Side-chain edits in a minibinder against a DUF3304 domain-containing protein

The target is a DUF3304 domain-containing protein from Pseudomonadota.

Target sequence: MPTDITGIDHLAEHLSIQNFWVDGRSGFQAGGGGSAVCCVSLPRKWHPGLAAVVEWNTTNWRDCGWESRERRVPIERYDQVGALFVHFLSDGSVRAVSSNISPGYSNPDYLGPHDPIPRKQPWRTYDAQHERCPDQGEPTVMERAR

Starting binder sequence: NAKKILKQIDKKIKELLKRYGIDPKKAKKIKKKAVKKIGKALKATSNVMQRLNAATAALKHALQAGGISKKMIDKVAPAFHFAAFRILANN

The predicted pose of the binder on its target:
Amino acid sequence: MPTDITGIDHLAEHLSIQNFWVDGRSGFQAGGGGSAVCCVSLPRKWHPGLAAVVEWNTTNWRDCGWESRERRVPIERYDQVGALFVHFLSDGSVRAVSSNISPGYSNPDYLGPHDPIPRKQPWRTYDAQHERCPDQGEPTVMERAR
Amino acid sequence: NAKKILKQIDKKIKELLKRYGIDPKKAKKIKKKAVKKIGKALKATSNVMQRLNAATAALKHALQAGGISKKMIDKVAPAFHFAAFRILANN
Repeated sequence: MPTDITGIDHLAEHLSIQNFWVDGRSGFQAGGGGSAVCCVSLPRKWHPGLAAVVEWNTTNWRDCGWESRERRVPIERYDQVGALFVHFLSDGSVRAVSSNISPGYSNPDYLGPHDPIPRKQPWRTYDAQHERCPDQGEPTVMERAR
Repeated sequence: NAKKILKQIDKKIKELLKRYGIDPKKAKKIKKKAVKKIGKALKATSNVMQRLNAATAALKHALQAGGISKKMIDKVAPAFHFAAFRILANN
């Protein structure tokens, strides 16, 4: 079944998910869950071993870091196909939940993560006066944020 | 002013593609394709972060379509991302 994708950014105040992909389909930026992108295909009936390849970019606005990661993420059991919520958790883990109920404290019946979803403006942690981000094209070493 | 912003973004893309040694013929086509998409995004929204994300995605897509390697894209895209933020936030 064609299924909308939504990314949920649980990361710290200085971080943002610039873009993410599910099986090569771009979900664009992750945030608080306000936007959805069509589509990936999910089976009507969940089965063990169901997974997606999630790729994502994290922007660090404090030190101008950029990290690209990829992981095969299990799709958690569902009884009915809903939108695919991809959660980027503060511990660096990724969860993929198909649900007809959106995440958030107002939806206690949501079966995915209930971790806080920060209201944040990561670009406000950017300090152009004390640290110049490379605008000359010399990227920082992004794989290991320091 | 979207027109002024687009002019600055065009110039920055040109500078970055030259700095990273991308073939001038490829660079011209890549820039043209990216700037066209970015112009549409600037008209569609005034939100700085929506504009920034659309602009960075447009350049990445144009680089991919132009046959630029993933390694090179991972150098150019971050440089553009933060430079474009400064352009968008200051206008």

All structures and binding effects described here are predicted by computation, and none has been measured.

The first variant alters the binder by His81Met, in helix 4, and its predicted grip on the target stays about the same. The histidine hydrogen-bonds to target Gln18 and rests against Gln18, Trp61 and Trp66, whereas methionine lies against Gln18, Thr59 and Trp61. The binder shifts, bringing its Arg86 onto target Tyr126 but giving up hydrogen bonds to target Gly137 and Asn57. These changes may roughly cancel. The starting design remains the parent sequence, the one on which the next edit is made.

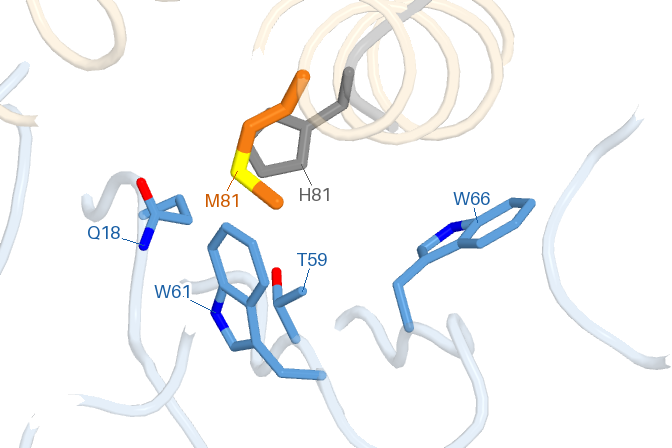
His81Met, with the old side chain in gray, the new one in orange, and target Gln18, Thr59, Trp61 and Trp66 in blue. Only one of the repeated predictions is pictured each time, with dashes for its possible hydrogen bonds; a bond that most other predictions lack is treated as absent in the text.

Once Phe82Asp is introduced, the predicted interaction weakens. In the parent sequence, this helix 4 phenylalanine nestles against target Thr59, Trp61, Cys64 and Cys133. With aspartate, the binder cannot be placed reliably. A small, charged group is probably a poor replacement for a ring on this largely nonpolar patch.

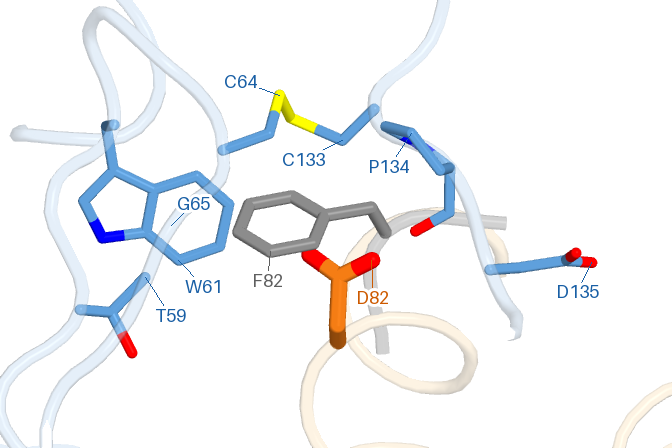
Phe82Asp beside target Thr59, Trp61, Cys64 and Cys133.

Introduced into the parent sequence, Phe82Val produces a loss in computed binding. Valine keeps the position hydrophobic, yet no dependable bound arrangement emerges. Its short, branched side chain presumably cannot cover the surface that the ring spans between target Trp61 and the cysteines.

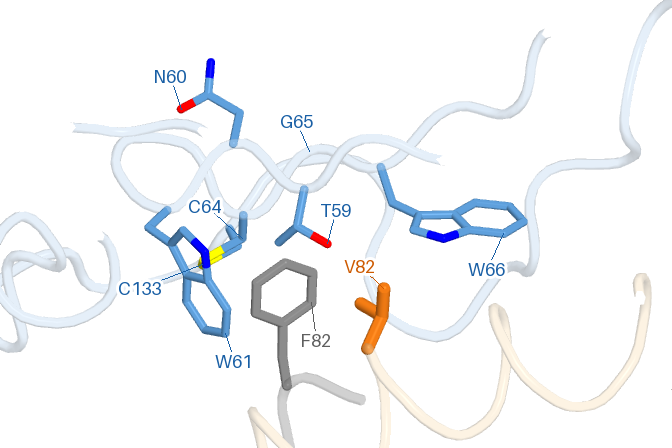
Phe82Val with target Thr59, Trp61, Cys64 and Cys133.

Carrying Tyr20Asn, in helix 1, the binder is expected to hold about as well as the parent sequence. Tyrosine hydrogen-bonds to the backbone of target Gly137 and Glu138, while asparagine finds no lasting partner. The salt bridge from binder Arg86 to target Asp135 also disappears. These polar links to a loop seem to add little, perhaps because water can replace them. Tyr20 stays.

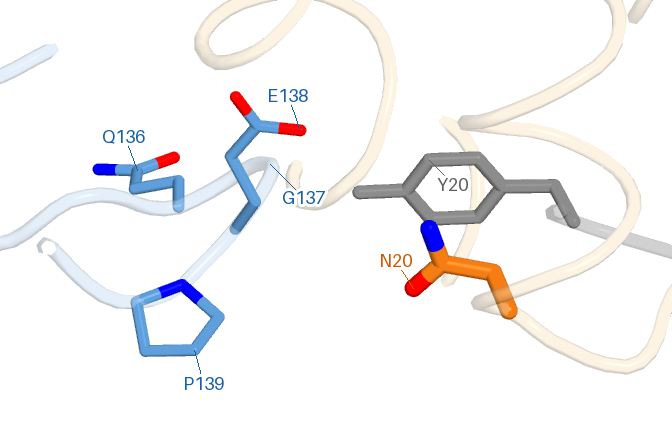
Tyr20Asn near target Gln136, Gly137, Glu138 and Pro139.

The binder is next altered by Phe82Ser, which loosens its modelled grip. The variant has no well-defined position on the target, so its contacts cannot be read. Serine is uncharged, which suggests that the problem it shares with aspartate and valine is the absence of a large ring against target Trp61 and Cys64.

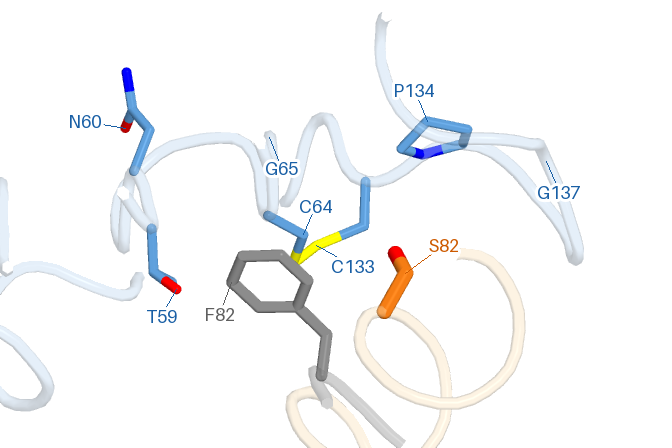
Phe82Ser alongside target Thr59, Cys64, Cys133 and Pro134.

Once Phe85Asp is made, a turn further along helix 4, the computed interaction weakens. Phe85 leans on target Trp61 and Trp123, and the aspartate variant yields no trustworthy complex. A carboxylate is costly to strip of water and would probably offer these tryptophans little surface in return.

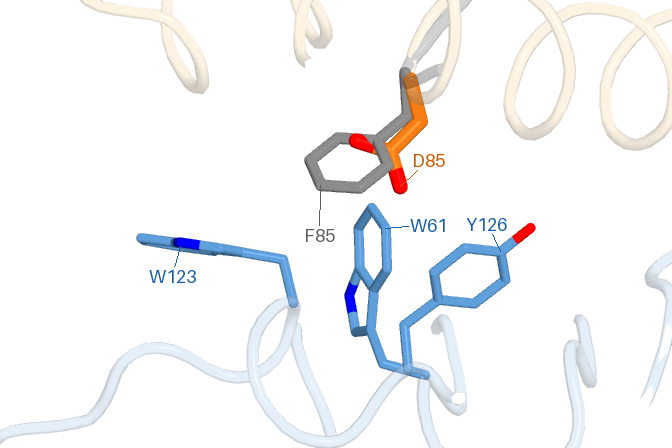
Phe85Asp, laid onto the parent sequence's pose, with target Trp61, Trp123 and Tyr126.

Placed in helix 3 of the parent sequence, His61Glu produces a large gain in predicted binding. Neither histidine nor glutamate touches the target consistently, and the new contact appears elsewhere, between binder Ala77 and target Trp66. That hardly explains so large an effect, though altered charge or a steadier helix might help the binder seat itself. This variant becomes the parent sequence.

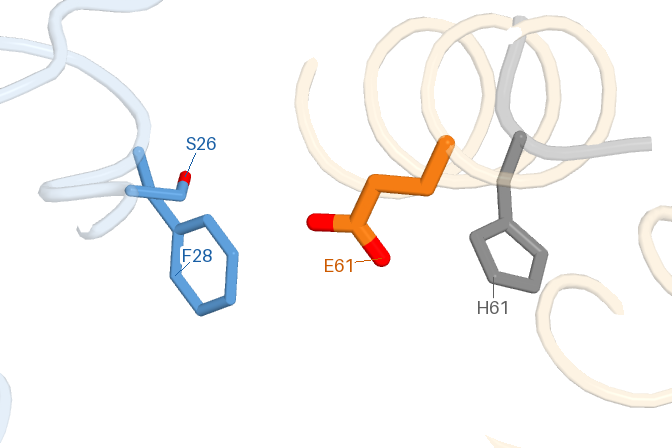
His61Glu with target Ser26 and Phe28.

Carrying Gln64Lys as well, the binder is predicted to be stronger than the parent sequence. This helix 3 position has no persistent target contact before or after the edit, so the contacts leave the result unexplained. Longer-range attraction between lysine and acidic target residues is one possibility. The parent sequence now includes both Glu61 and Lys64.

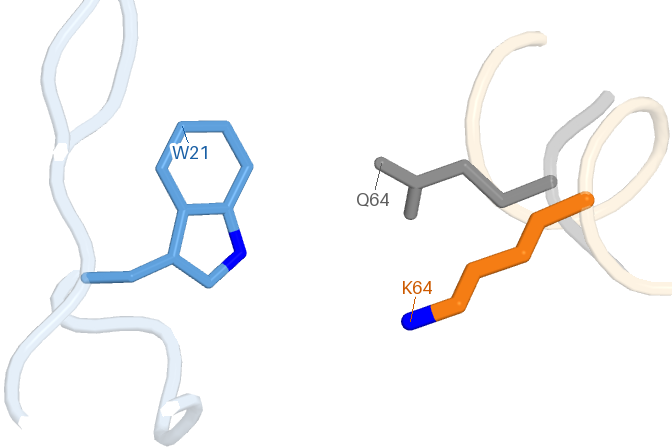
Gln64Lys near target Trp21.

This updated binder is altered by Phe82Val, and its predicted grip is greatly loosened. Here Phe82 sits against target Trp61, Cys64, Tyr126 and Pro134, and valine again leaves the binding geometry unresolved. The helix 3 edits apparently cannot make up for losing the ring.

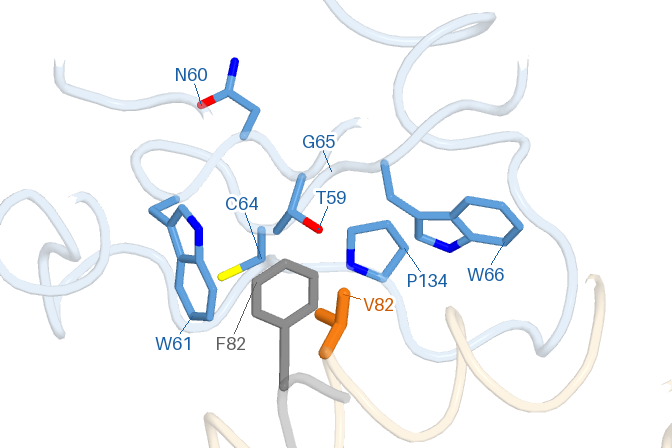
Phe82Val beside target Thr59, Trp61, Cys64 and Pro134.

Once Phe85Ala is introduced, the modelled interaction weakens sharply. Phenylalanine reaches target Trp61, Trp123 and Tyr126, but alanine reaches only Trp61. The binder moves, so that its Val48 meets target Trp123 and its Asn53 hydrogen-bonds to target Gln29. Meanwhile, binder Asp74, Ala79 and Phe82 lose hold of target Ser68, Pro134 and Tyr126, respectively. Taken with the aspartate result, this suggests that position 85 needs nonpolar bulk to fill the aromatic cluster.

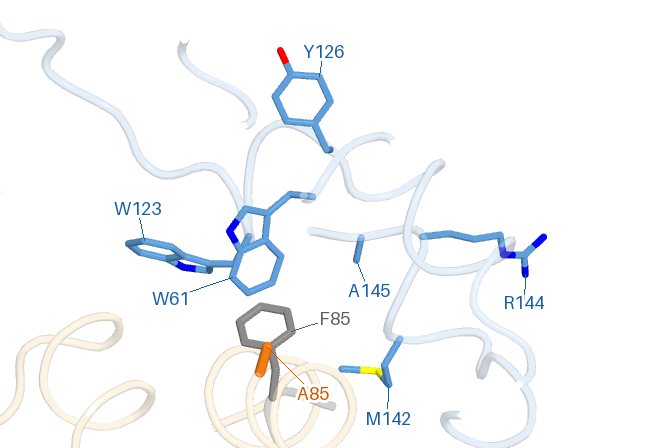
Phe85Ala among target Trp61, Trp123, Tyr126 and Met142.

Introduced into the parent sequence, Pro78Ile produces a large loss in computed binding. The helix 4 proline lies on target Trp66, and the isoleucine variant has no reliable docked position. Although proline is usually unwelcome within a helix, its compact ring fits well against aromatic faces. Isoleucine may crowd that fit or change the local shape of the helix.

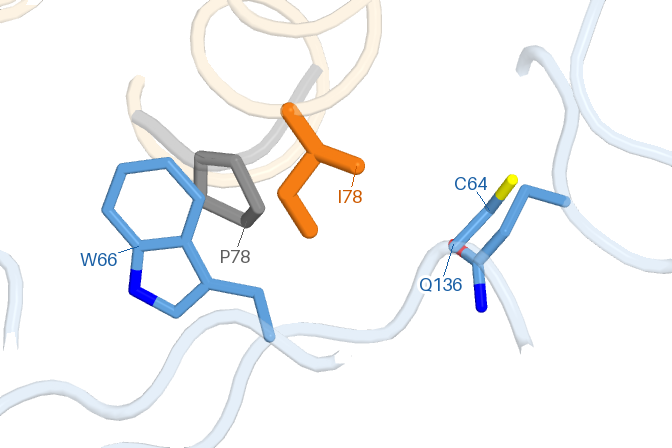
Pro78Ile with target Cys64, Trp66 and Gln136.

Carrying Ala79Leu, the binder is expected to be far weaker than the parent sequence. Alanine, also in helix 4, touches target Pro134, whereas leucine meets Gln136 instead. A methyl group may be what allows a close approach to this loop, with the larger side chain trading a snug nonpolar contact for a polar neighbor.

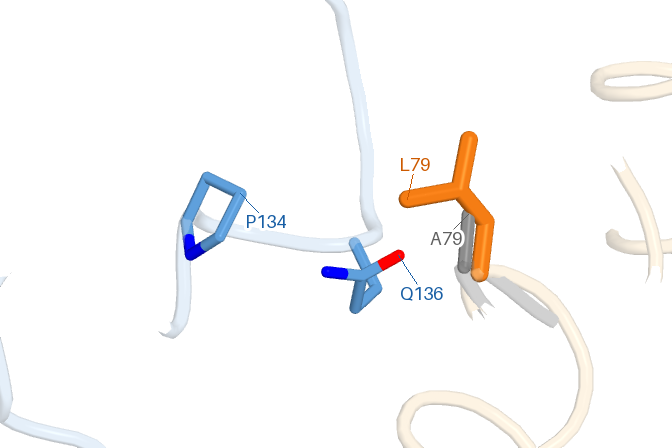
Ala79Leu beside target Pro134 and Gln136.

The binder is altered by His81Tyr, and its computed grip becomes much looser. In the current parent sequence, histidine contacts target Trp61 and Trp66, while tyrosine gives no convincing bound structure. Since flexible methionine is tolerated in the starting design, the likely difficulty is fitting a longer, rigid ring beside the tryptophans.

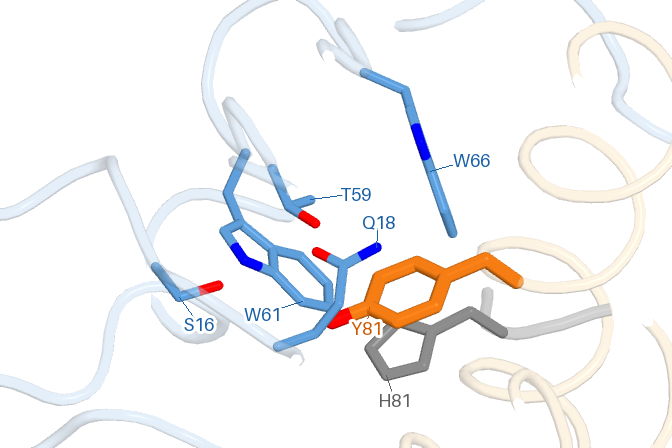
His81Tyr with target Gln18, Thr59, Trp61 and Trp66.

Once Lys60Tyr is introduced in helix 3, the predicted interaction strengthens greatly. Lysine hydrogen-bonds to target Gln18 and Asn57. Tyrosine instead spreads across the target's strands, touching Trp21, Glu55, Asn57 and Ser68 and hydrogen-bonding to Glu55. A broad ring with a polar tip seems well matched to this mixed surface. In addition, binder Asn53 gains a hydrogen bond to target Asn19, and binder Glu61 now rests against target Trp21 and hydrogen-bonds to it. Tyr60 joins the parent sequence.

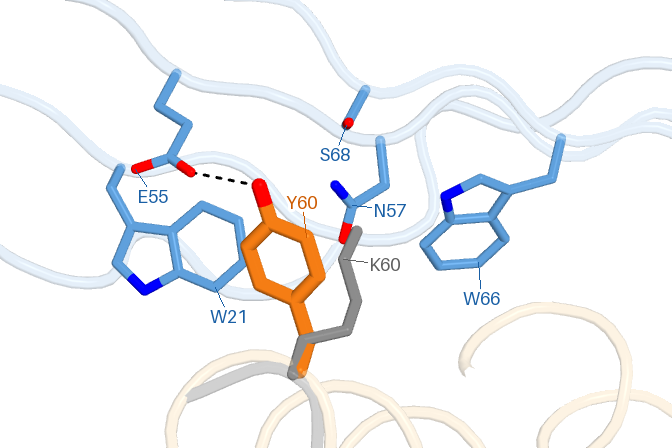
Lys60Tyr, with the old binder laid onto the new pose, beside target Trp21, Glu55, Asn57 and Ser68.

Made in this parent sequence, Glu61Pro produces a large loss in modelled binding. Proline still touches target Trp21 but lacks glutamate's hydrogen bond to it. Binder Thr56 leaves target Trp66 and bonds to Asn19, binder Lys70 switches from the backbone of target Ser68 to its side chain, and binder Asp74 loses its hydrogen bond to target Trp66. Besides removing a polar contact, proline may distort helix 3 right next to Tyr60.

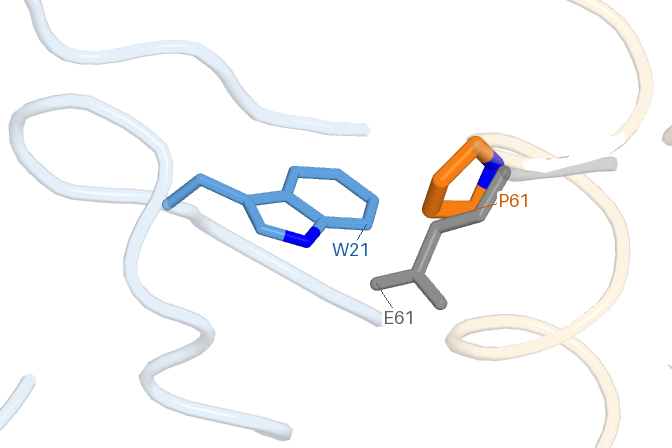
Glu61Pro next to target Trp21.

Carrying Tyr60Thr, the binder is predicted to be weaker than the parent sequence. Threonine keeps contact with target Trp21 but not with Glu55, Asn57 or Ser68. Hydrogen bonds from binder Asn53 to target Asn19 and from binder Lys70 to the target Ser68 backbone also go. A hydroxyl on so short a side chain apparently cannot stand in for tyrosine's reach.

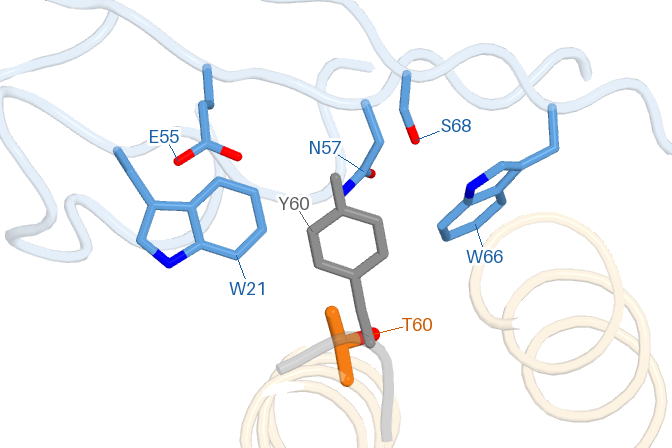
Tyr60Thr with target Trp21, Glu55, Asn57 and Ser68.

The binder is altered by Tyr60Leu, and its predicted grip is thereby loosened. Leucine gives up the tyrosine's partners, including the hydrogen bond to target Glu55, and settles on target Trp66, which binder Thr56 no longer touches. Lysine, threonine and leucine all trail tyrosine, consistent with a preference for a ring plus a hydroxyl, although no variant cleanly separates those features.

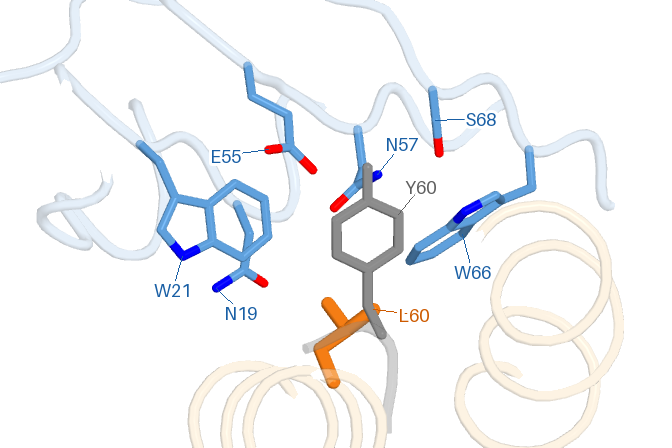
Tyr60Leu among target Trp21, Glu55, Asn57, Trp66 and Ser68.

Once Ala77Thr is introduced in helix 4, the computed interaction persists essentially unaltered. Both side chains lie against target Trp66, although the variant loses the hydrogen bond from binder Asp74 to that tryptophan. There seems to be room for a slightly larger residue but no net benefit, so Ala77 stays.

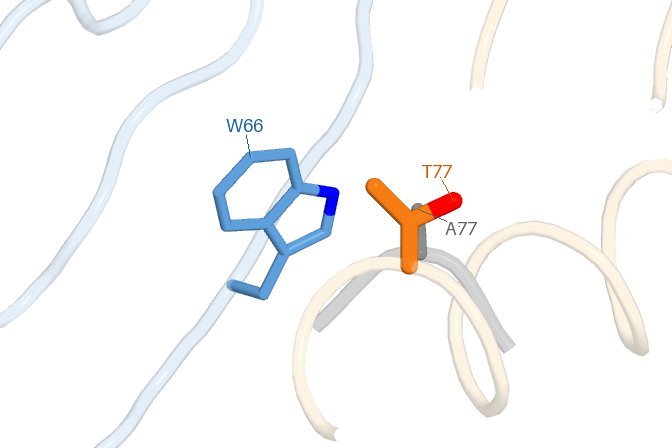
Ala77Thr beside target Trp66.

The best design overall is the starting sequence with Lys60Tyr + His61Glu + Gln64Lys. It is predicted to bind far better than the start, and its interface is modelled with confidence.

Final binder sequence: NAKKILKQIDKKIKELLKRYGIDPKKAKKIKKKAVKKIGKALKATSNVMQRLNAATAALYEALKAGGISKKMIDKVAPAFHFAAFRILANN

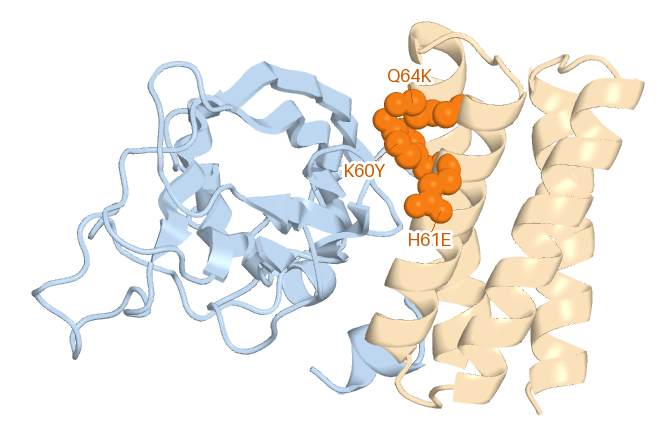
The whole final complex, with the target in pale blue, the binder in pale orange, and the side chains that differ from the start as orange spheres.

Against this target, the predictions favor a binder that covers the tryptophans with closely fitting side chains. On helix 4, that means large aromatic residues at 82 and 85, with Phe82 against target Thr59, Trp61, Cys64, Tyr126 and Pro134, and Phe85 against target Trp61, Trp123, Tyr126 and Met142. Nearby, the preference is for compact residues, namely proline at 78 on target Trp66 and alanine at 79. Position 77 accepts alanine or threonine, and position 81 accepts histidine or, at least in the starting design, methionine.

On helix 3, the predictions favor tyrosine at 60 to span the target's strands and hydrogen-bond to Glu55, glutamate at 61 beside target Trp21, and lysine at 64, which forms a salt bridge with target Glu55 in the final complex. Both charged residues improve predicted binding before those contacts appear, so the contacts are probably only part of their value. The hydrogen bonds from binder Tyr20 to the target loop look dispensable.

The changes to avoid, by these predictions, are small side chains at 82 or 85, whether polar or hydrophobic, bulkier ones such as isoleucine at 78, leucine at 79 or tyrosine at 81, proline at 61, and nonaromatic replacements for Tyr60.